An antibody at this site has to cover exposed prolines and aromatic rings while satisfying the charged side chains and backbone groups scattered among them. Burying the nonpolar surface can pay well, but burying a polar group without a partner carries a cost. The target is a serine hydrolase domain-containing protein from Lamiales, possibly just one domain of it, and the binder is an antibody Fv.

Target sequence: MENEIRRKPRILCLHSFRTSGRILQKMISRWPENVSGELDLVFAGAPFPAEGKSDVEGIYDPPYFEWFQSDKEFKEFYNFEECLNYLEDFMLKHGPFDGVLARFKLNNSGRRF

Starting antibody: VH: QVQLVQSGAEVKKPGSSVKVSCKASGGTLKNYQISWVRQAPGQGLEWMGWILIGEINENYAQKFQGRVIITADESSNTAYMELNSLKSEDTAVYYCAKISFYNPKTGSYTNIYAFDIWGQGTMVTVSS VL: DIVLTQTPLSLPVSLGDQASISCRSSQSLLSYNGNNYLHWYLQKPGQSPKLLIYKASNRASGVPDRFSGSGSGTDFTLKISRVEAEDLGVYFCSQNKYPPKITFGAGTKLELK

A model of the two together, with the target as the first chain:
């Protein structure tokens, strides 16, 4: 019988709007070791550089990135299909994954994506 | 002034691998996008792939999927491109180039979003 | 993949001539924010490429004002108002509208005739 090697659950971690995988990693590093130490965390970076203000400026270091884009009023969304294709490619390269962790925050308009 | 300094020319046999380095000088590559672009003698530019330094975020051109590996070492401020299973048609000059998103000295974003700094190029010759 | 078609592939000129180079994209390069993600590079003999024009019409730092870029969507033009000897070389257009995939035109050689 094989298998004596036990592997931690492998979790894909997606950062919030105009932040980064590095920032999410720093946030999660403050979790208790008995939680984070039991997981194999993989921090994906979003493909679009932020072209505007981030809510975390002055708290966490730039650069910041976006998964997909929207107009200023968050009524129209752009590049969403490209984002899905990017994530599918990422999961093929760096997977398999046992779960997903995504972090979202409200923006100044009171909406989050 | 940020400069990208690449490793020296290499002569390789078919079937072998090459790994070219690209080190930032006079600045840092932290959280930049680095692309690798090649140019066969007398030919045009061919994008191979990119990596976001400091993130797990890389992408390869379909032509190079399975043969190219692009990595980075943030502590040494260096990006790498490894090309496996070399053939004679891989003879080319290999460039690294970066996109600048943010200027840490001024605290402002640049919105250029294009290759503003290129390495000097690394000639790789594949011959039997 | 987005294909960029440059014309002409070779452009013989006399010094002082006006030169015009076209780049046509198989898909629109105009993004939600009004930017066209089409860039122009010059490669002089024996040198690395250098950025001339970014986002269709913006001159990079240090680029003389005799260079201008125009166009939107699928059709783009680079013009040189008065060709000088230092302008000779190969001009490439490039696109990165969807950053995970980047393509170049085949190049236009500007040469003396």
């Amino acid at each position: 019988m094989e298998n004596e090697i036990r592997r931690k659950p492998r979790i894909l971690c997606l950062h919030s709007f105009r932040t980064s995988g590095r920032i999410l990693q720093k946030m999660i590093s403050r979790w208790p070791e008995n939680v984070s130490g039991e997981l194999d965390l993989v921090f994906a970076g979003a493909p679009f550089p932020a072209e505007g203000k981030s809510d975390v400026e002055g708290i966490y270091d730039p650069p910041y990135f976006e998964w997909f884009q929207s107009d200023k009023e968050f009524k129209e969304f752009y590049n969403f299909e490209e984002c899905l294709n990017y994530l599918e490619d990422f999961m093929l390269k760096h997977g398999p994954f046992d779960g997903v962790l995504a972090r979202f925050k409200l923006n100044n308009s009171g909406r989050r994506f | 002034q940020v400069q990208l300094v690449q490793s020296g020319a290499e002569v390789k046999k078919p079937g072998s691998s090459v790994k070219v380095s690209c080190k930032a000088s006079g600045g840092t590559l932290k959280n930049y996008q680095i692309s690798w672009v090649r140019q066969a003698p007398g030919q045009g530019l061919e994008w191979m792939g990119w990596i976001l330094i400091g993130e797990i975020n890389e992408n390869y051109a379909q032509k190079f999927q399975g043969r190219v590996i692009i990595t980075a070492d943030e502590s040494s401020n260096t990006a790498y491109m490894e090309l496996n299973s070399l053939k004679s048609e891989d003879t080319a000059v290999y460039y690294c180039a970066k996109i600048s998103f943010y200027n840490p000295k001024t605290g402002s974003y640049t919105n250029i979003y294009a290759f503003d700094i290129w390495g000097q190029g690394t000639m790789v010759t594949v011959s039997s | 993949d987005i294909v960029l078609t440059q014309t002409p592939l070779s452009l013989p000129v006399s010094l002082g001539d006006q030169a015009s180079i076209s780049c046509r994209s198989s898909q629109s390069l105009l993004s939600y924010n009004g930017n066209n993600y089409l860039h122009w590079y010059l490669q002089k003999p024996g040198q690395s490429p250098k950025l001339l024009i970014y986002k269709a019409s913006n001159r990079a730092s240090g680029v003389p004002d005799r260079f201008s870029g125009s166009g939107s969507g699928t059709d783009f033009t680079l013009k040189i108002s008065r060709v000088e000897a230092e302008d000779l070389g190969v001009y490439f257009c490039s696109q990165n509208k969807y950053p995970p995939k980047i393509t170049f035109g085949a190049g236009t050689k500007l040469e003396l005739k």

Residues are numbered sequentially along each chain. H: and L: mark the heavy and light chains, and unprefixed residues belong to the target. All structures and effects on binding here are computed, and none is measured.

In the starting model, CDR-H2 lies along Gly45 and Phe65, CDR-H3 covers Pro49 and Pro62, CDR-L1 reaches Glu51, and CDR-L3 meets Pro47 and Phe48. Each step mutates the incumbent, the best design so far, and is compared with it.

Isoleucine in place of H:Tyr102, leucine in place of H:Tyr109 and asparagine in place of L:Pro99 are together predicted to weaken binding greatly. Both CDR-H3 tyrosines rest against Pro62, H:Tyr109 also meets Tyr64, and L:Pro99 lies on Phe48. The variant cannot be placed reliably, so its contacts are unknown. Losing these rings is a plausible cause, and the starting design stays.

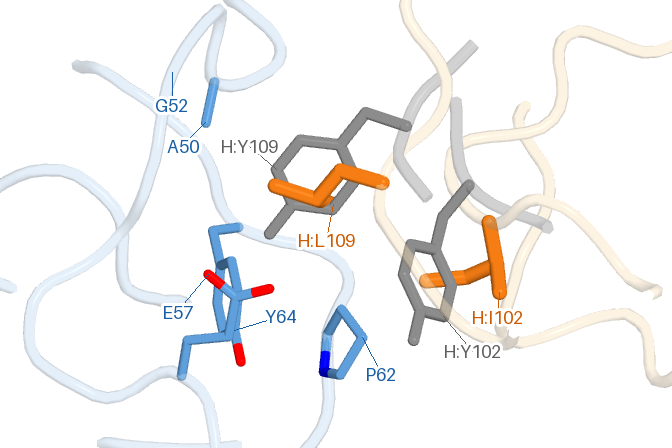
Leucine in place of H:Tyr109 and isoleucine in place of H:Tyr102 near Glu57, Pro62 and Tyr64, with old side chains gray, new ones orange and target residues blue. Each close-up shows one of several predicted models, with close polar atoms joined by dashes; the text follows the consensus of the predictions, so the two can differ.

As a result of aspartate in place of L:Tyr32 and glycine in place of L:Pro99, predicted affinity decreases sharply. The tyrosine's contacts with Gln69 and Tyr78 go to a short, charged residue, and glycine may loosen CDR-L3 beside Phe48. Again no trustworthy pose emerges, and neither mutation is kept.

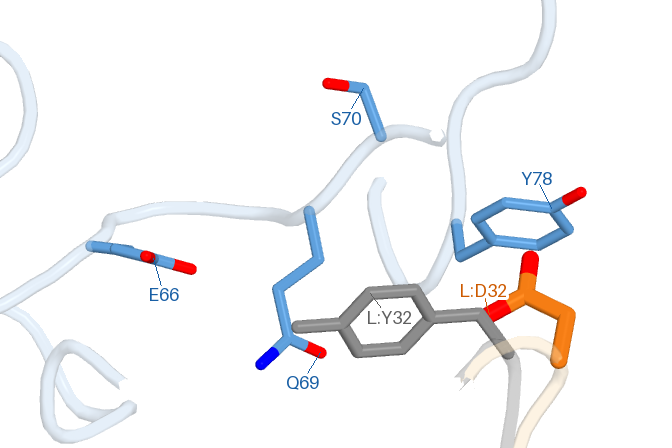
Aspartate in place of L:Tyr32 near Gln69 and Tyr78, with the variant laid onto the earlier design's pose.

When tyrosine in place of L:Pro100 is introduced, modelled binding is improved. Proline reaches only Pro47. Tyrosine keeps that contact, extends to Tyr86 and hydrogen-bonds to the Glu82 backbone. The added coverage apparently outweighs the hydrogen bonds that CDR-H2 loses to Gly45 and His94. This variant becomes the incumbent.

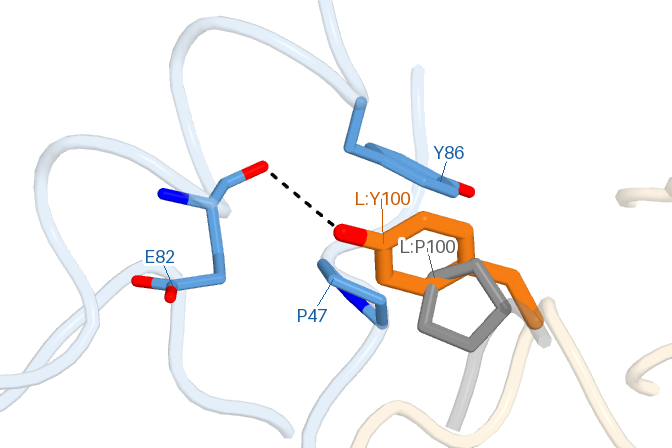
Tyrosine in place of L:Pro100, with Pro47, Glu82 and Tyr86.

My read on serine in place of H:Asn31, phenylalanine in place of L:Tyr37 and valine in place of L:Tyr100 is a probable loss in computed affinity. The serine settles against Pro63, but phenylalanine cannot hydrogen-bond to Glu51 as tyrosine does. Valine only grazes Tyr86 and gives up Pro47 and Glu82, which fits a need for reach at L:100. The incumbent stands.

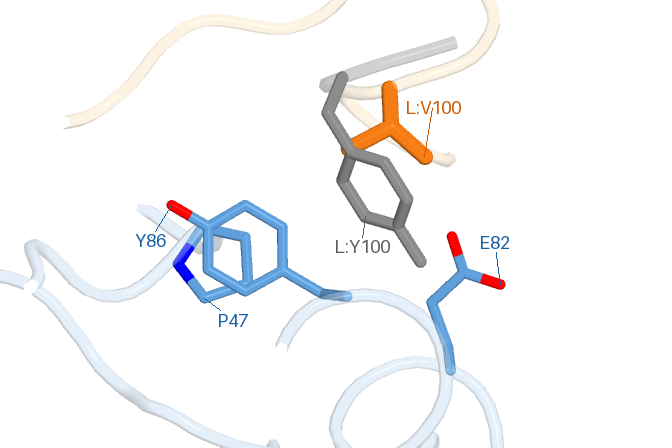
Valine in place of L:Tyr100, with Pro47, Glu82 and Tyr86.

Predicted binding with valine in place of H:Ile53 and arginine in place of H:Tyr102 worsens. Valine loses a faint contact with Arg22. Arginine trades ring packing against Pro62 for a salt bridge to Glu57, while contacts with Tyr64, Gln69 and Glu51 slip elsewhere. An exposed salt bridge competes with water and may not repay those losses. Both mutations are dropped.

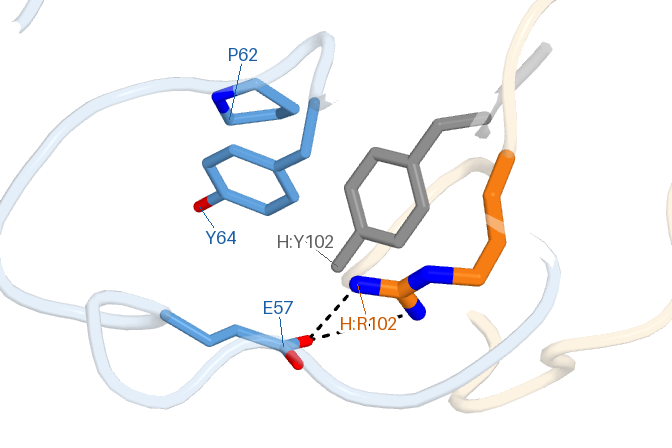
Arginine in place of H:Tyr102, with Glu57, Pro62 and Tyr64.

Assuming the binder acquires lysine in place of L:Asn33, the complex is expected to be about as stable as before. Asparagine hydrogen-bonds to Glu51, whereas lysine lies along that residue and bonds to its backbone. It also brings positive charge near Arg18, which may cancel any benefit. The incumbent is unchanged.

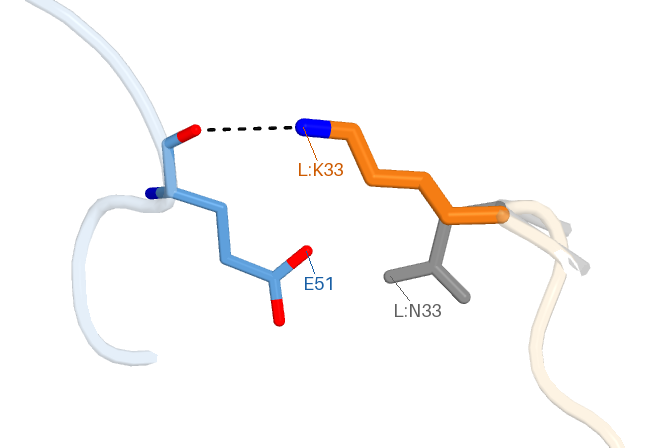
Lysine in place of L:Asn33, with Glu51.

Alanine in place of H:Leu52, combined with lysine in place of L:Asn33, is predicted to improve binding. The lysine repeats its earlier contacts, and alanine still touches Phe65. H:Ile56 regains its backbone hydrogen bond with Gly45 and L:Pro99 reaches Pro49, although L:Tyr100 loses its bond to the Glu82 backbone. Since lysine alone is neutral, alanine likely makes the difference, perhaps by letting CDR-H2 sit closer. Both mutations carry forward.

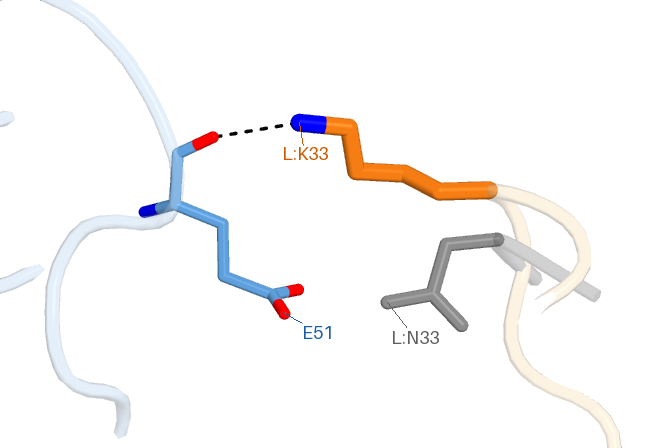
Lysine in place of L:Asn33, shown beside Glu51.

As a result of serine in place of H:Thr28, computed affinity decreases. Neither residue holds a contact with the target, so the local chemistry offers no explanation. The H:Ile56 backbone bond to Gly45 disappears, which suggests an indirect shift in the loops. Threonine stays.

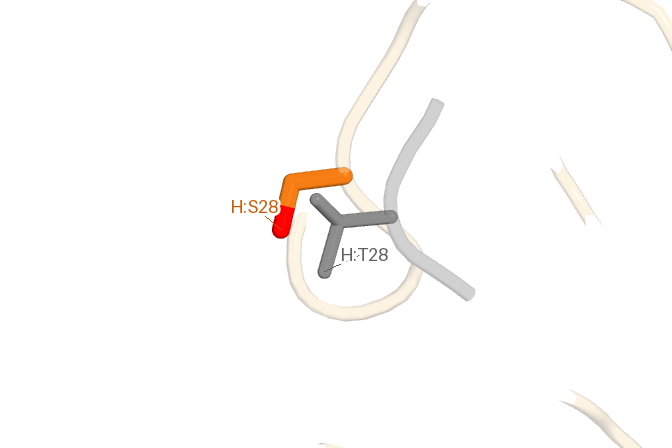
Serine in place of H:Thr28, with no target residue close enough to draw.

When phenylalanine in place of H:Asn57, valine in place of H:Tyr109 and tryptophan in place of L:Tyr100 are introduced, modelled binding is essentially unchanged. The phenylalanine spreads from Gly45 to Ala46, Pro47 and Phe65. Tryptophan adds Phe48 and replaces a hydrogen bond to Glu82 with packing. However, valine abandons Gly52 and Tyr64, and H:Ala52 leaves Phe65. Gains and losses seem to balance, and the incumbent remains.

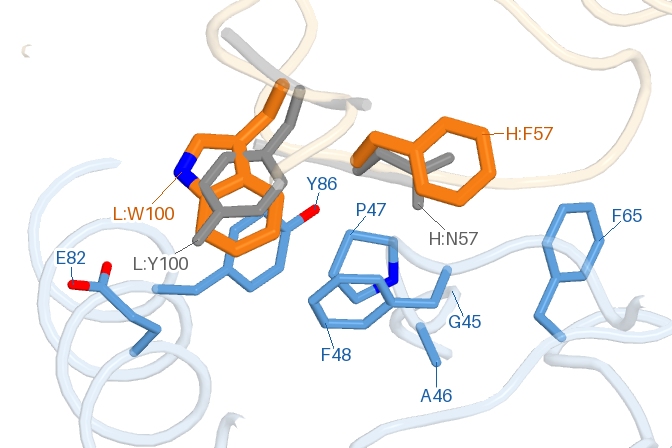
Phenylalanine in place of H:Asn57 and tryptophan in place of L:Tyr100, with Gly45, Pro47, Phe48, Phe65 and Tyr86.

For methionine in place of H:Ile99, my read is a probable loss in predicted affinity. Neither side chain engages the target, yet H:Ile56 loses its hold on Gly45 and Phe90. The branched isoleucine may support the loops better than flexible methionine does, and it is retained.

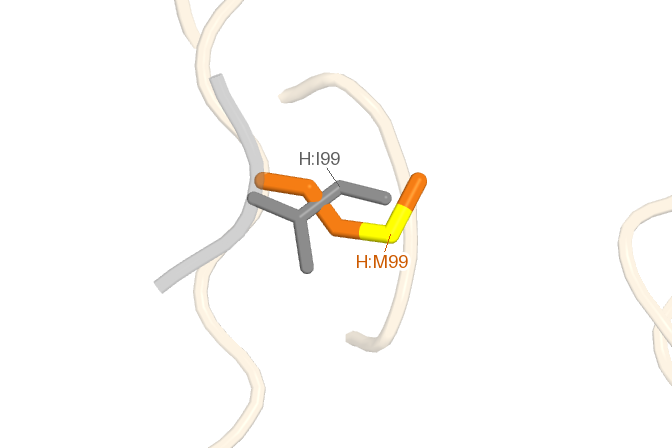
Methionine in place of H:Ile99, with no target residue within drawing range.

Modelled binding with alanine in place of L:Tyr32, phenylalanine in place of L:Tyr37 and leucine in place of L:Tyr100 worsens greatly. Alanine keeps Tyr78 but exchanges Gln69 for Asp71. The other two residues still touch their partners but cannot hydrogen-bond to Glu51 and Glu82. L:Lys101 also loses a salt bridge to Glu82. The cost cannot be assigned to any one tyrosine, and all three stay.

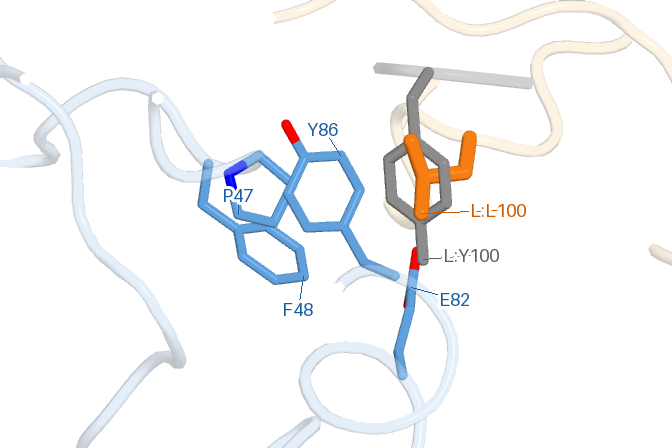
Leucine in place of L:Tyr100, with Pro47, Phe48, Glu82 and Tyr86.

Assuming the binder acquires glutamine in place of H:Ile53 and leucine in place of H:Phe115, the complex is expected to be less stable. Glutamine turns a glancing contact with Arg22 into a hydrogen bond, and H:115 stays clear of the target either way. These contacts do not explain the loss, which may arise inside the antibody. Neither mutation is kept.

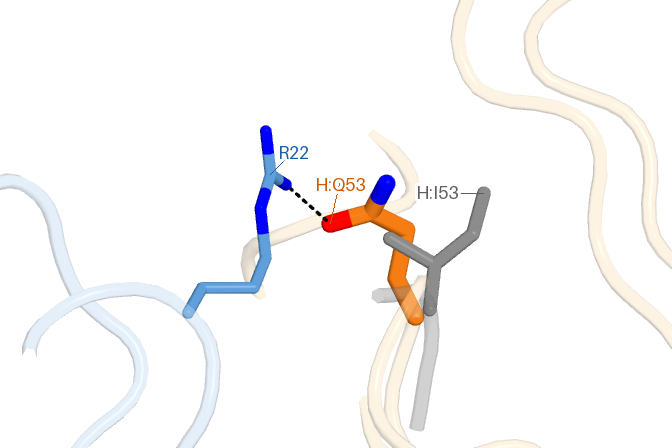
Glutamine in place of H:Ile53, with Arg22.

Aspartate in place of H:Tyr109, asparagine in place of L:Ser31 and tryptophan in place of L:Tyr100 are together predicted to improve binding. Aspartate gives up Gly52 and Tyr64, while asparagine just brushes Glu51. Tryptophan again spans Pro47, Phe48, Glu82 and Tyr86, a surface suited to its broad ring. It is the tempting explanation, but it also appears in an earlier neutral combination, so the credit belongs to the set. All three enter the incumbent.

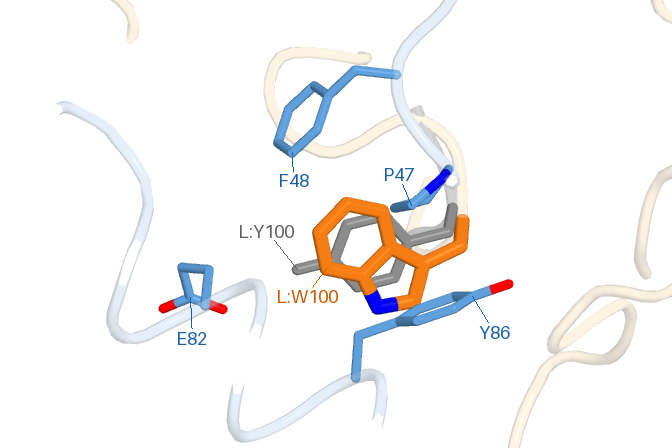
Tryptophan in place of L:Tyr100, with Pro47, Phe48, Glu82 and Tyr86.

As a result of glycine in place of H:Glu55, leucine in place of H:Phe101 and arginine in place of L:Lys33, computed affinity decreases. The glutamate hydrogen-bonds to the backbone of Gly21 and Arg22, which glycine only skims. Leucine keeps Pro49 and Pro63 but misses Phe65. Arginine swaps the Glu51 backbone bond for a salt bridge to Glu66, still near Arg18. That new pairing seems too little compensation, and the incumbent stands.

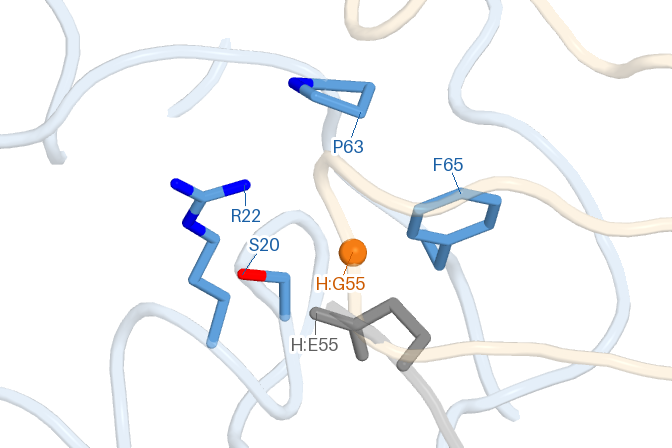
Glycine in place of H:Glu55 near Ser20, Arg22 and Phe65, with the old binder laid onto the new pose.

When asparagine in place of H:Ser108 and phenylalanines in place of L:Tyr37 and L:Tyr98 are introduced, predicted binding is left much the same. H:108 loses only marginal contacts with Glu51 and Gly52, and L:Phe98 still covers Phe48 and Glu82 without a hydroxyl. L:Phe37 loses its hydrogen bond to Glu51, but L:Tyr32 forms one, perhaps making up for it. The set is not adopted.

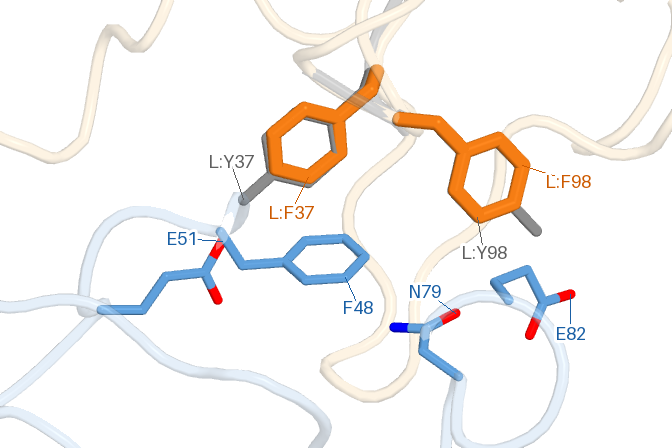
Phenylalanines in place of L:Tyr98 and L:Tyr37, with Phe48, Glu51 and Glu82.

I read tryptophan in place of H:Tyr113 and glycine in place of L:Asn31 as a probable loss in modelled affinity. Tryptophan keeps Pro49 and Glu51 covered, but merely rests against Ala50, whose backbone the tyrosine hydrogen-bonds. Glycine drops a light contact with Glu51 and may loosen CDR-L1. Either could matter, and both are discarded.

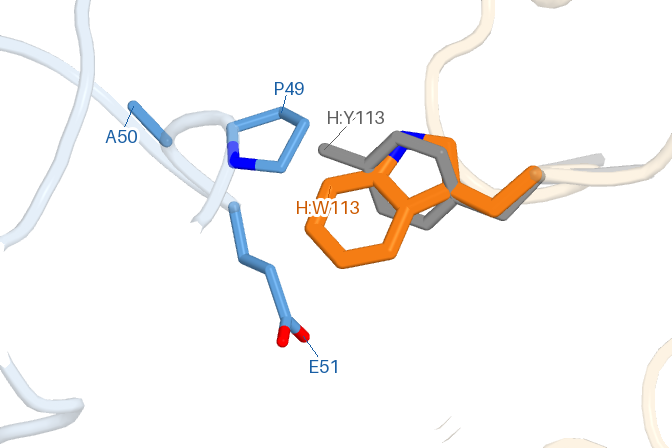
Tryptophan in place of H:Tyr113, with Pro49, Ala50 and Glu51.

Predicted binding with serine in place of H:Tyr102 and methionine in place of H:Pro104 worsens greatly. In the incumbent, the tyrosine lies against Gly52, Lys53 and Glu57 and hydrogen-bonds to the last, which the proline also touches. Serine holds none of these, and methionine only grazes Ala50, Pro62 and Tyr64. CDR-H2 contacts with Phe65 and Tyr86 also slip, suggesting a wider disturbance. The incumbent remains.

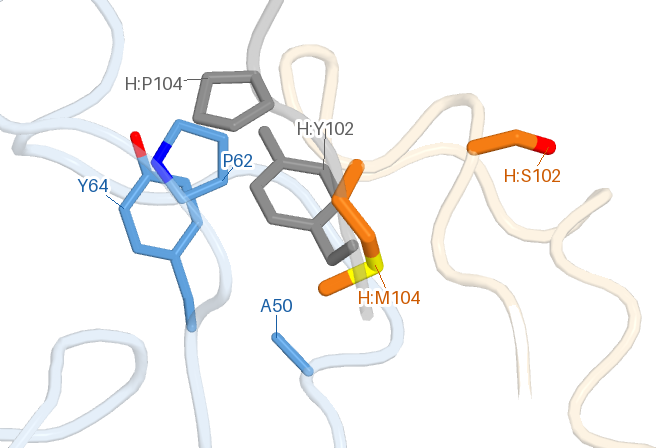
Serine in place of H:Tyr102 and methionine in place of H:Pro104 near Ala50, Pro62 and Tyr64, with the old binder laid onto the new pose.

The best design overall carries H:Ala52, H:Asp109, L:Asn31, L:Lys33 and L:Trp100. Its interface is modelled with confidence, and it is predicted to bind far better than the starting antibody.

Final antibody: VH: QVQLVQSGAEVKKPGSSVKVSCKASGGTLKNYQISWVRQAPGQGLEWMGWIAIGEINENYAQKFQGRVIITADESSNTAYMELNSLKSEDTAVYYCAKISFYNPKTGSDTNIYAFDIWGQGTMVTVSS VL: DIVLTQTPLSLPVSLGDQASISCRSSQSLLNYKGNNYLHWYLQKPGQSPKLLIYKASNRASGVPDRFSGSGSGTDFTLKISRVEAEDLGVYFCSQNKYPWKITFGAGTKLELK

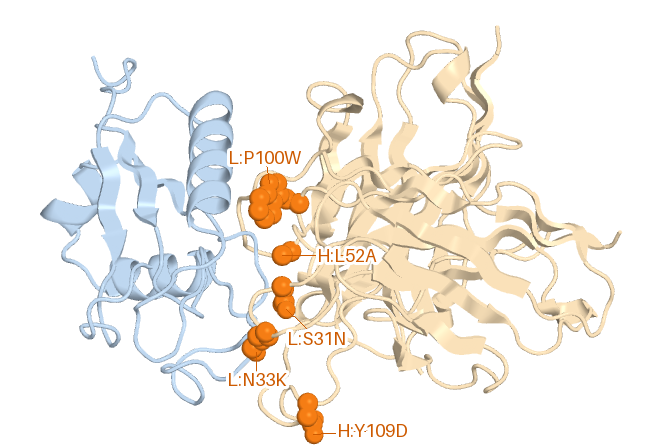
The final complex, with the target pale blue, the binder pale orange and side chains that differ from the start as orange spheres.

For this target, the predictions favor a large aromatic at L:100, over Pro47, Phe48 and Tyr86, and a small residue at H:52 beside Phe65. CDR-H2 supplies polar anchors, with H:Glu55 bonding to the backbone of Gly21 and Arg22, and the H:Ile56 backbone to Gly45. Rings at H:Phe101, H:Tyr102, H:Tyr113, L:Tyr32 and L:Pro99 appear worth keeping, though the evidence comes from combined mutations. Glu51 seems to want a hydrogen-bond donor, with some freedom over which residue provides it, while H:109 and the L:Tyr98 hydroxyl look negotiable.

The predictions argue against stripping several rings at once, trading packing for exposed salt bridges, and assuming that residues with no target contact, such as H:Thr28 and H:Ile99, are free to change.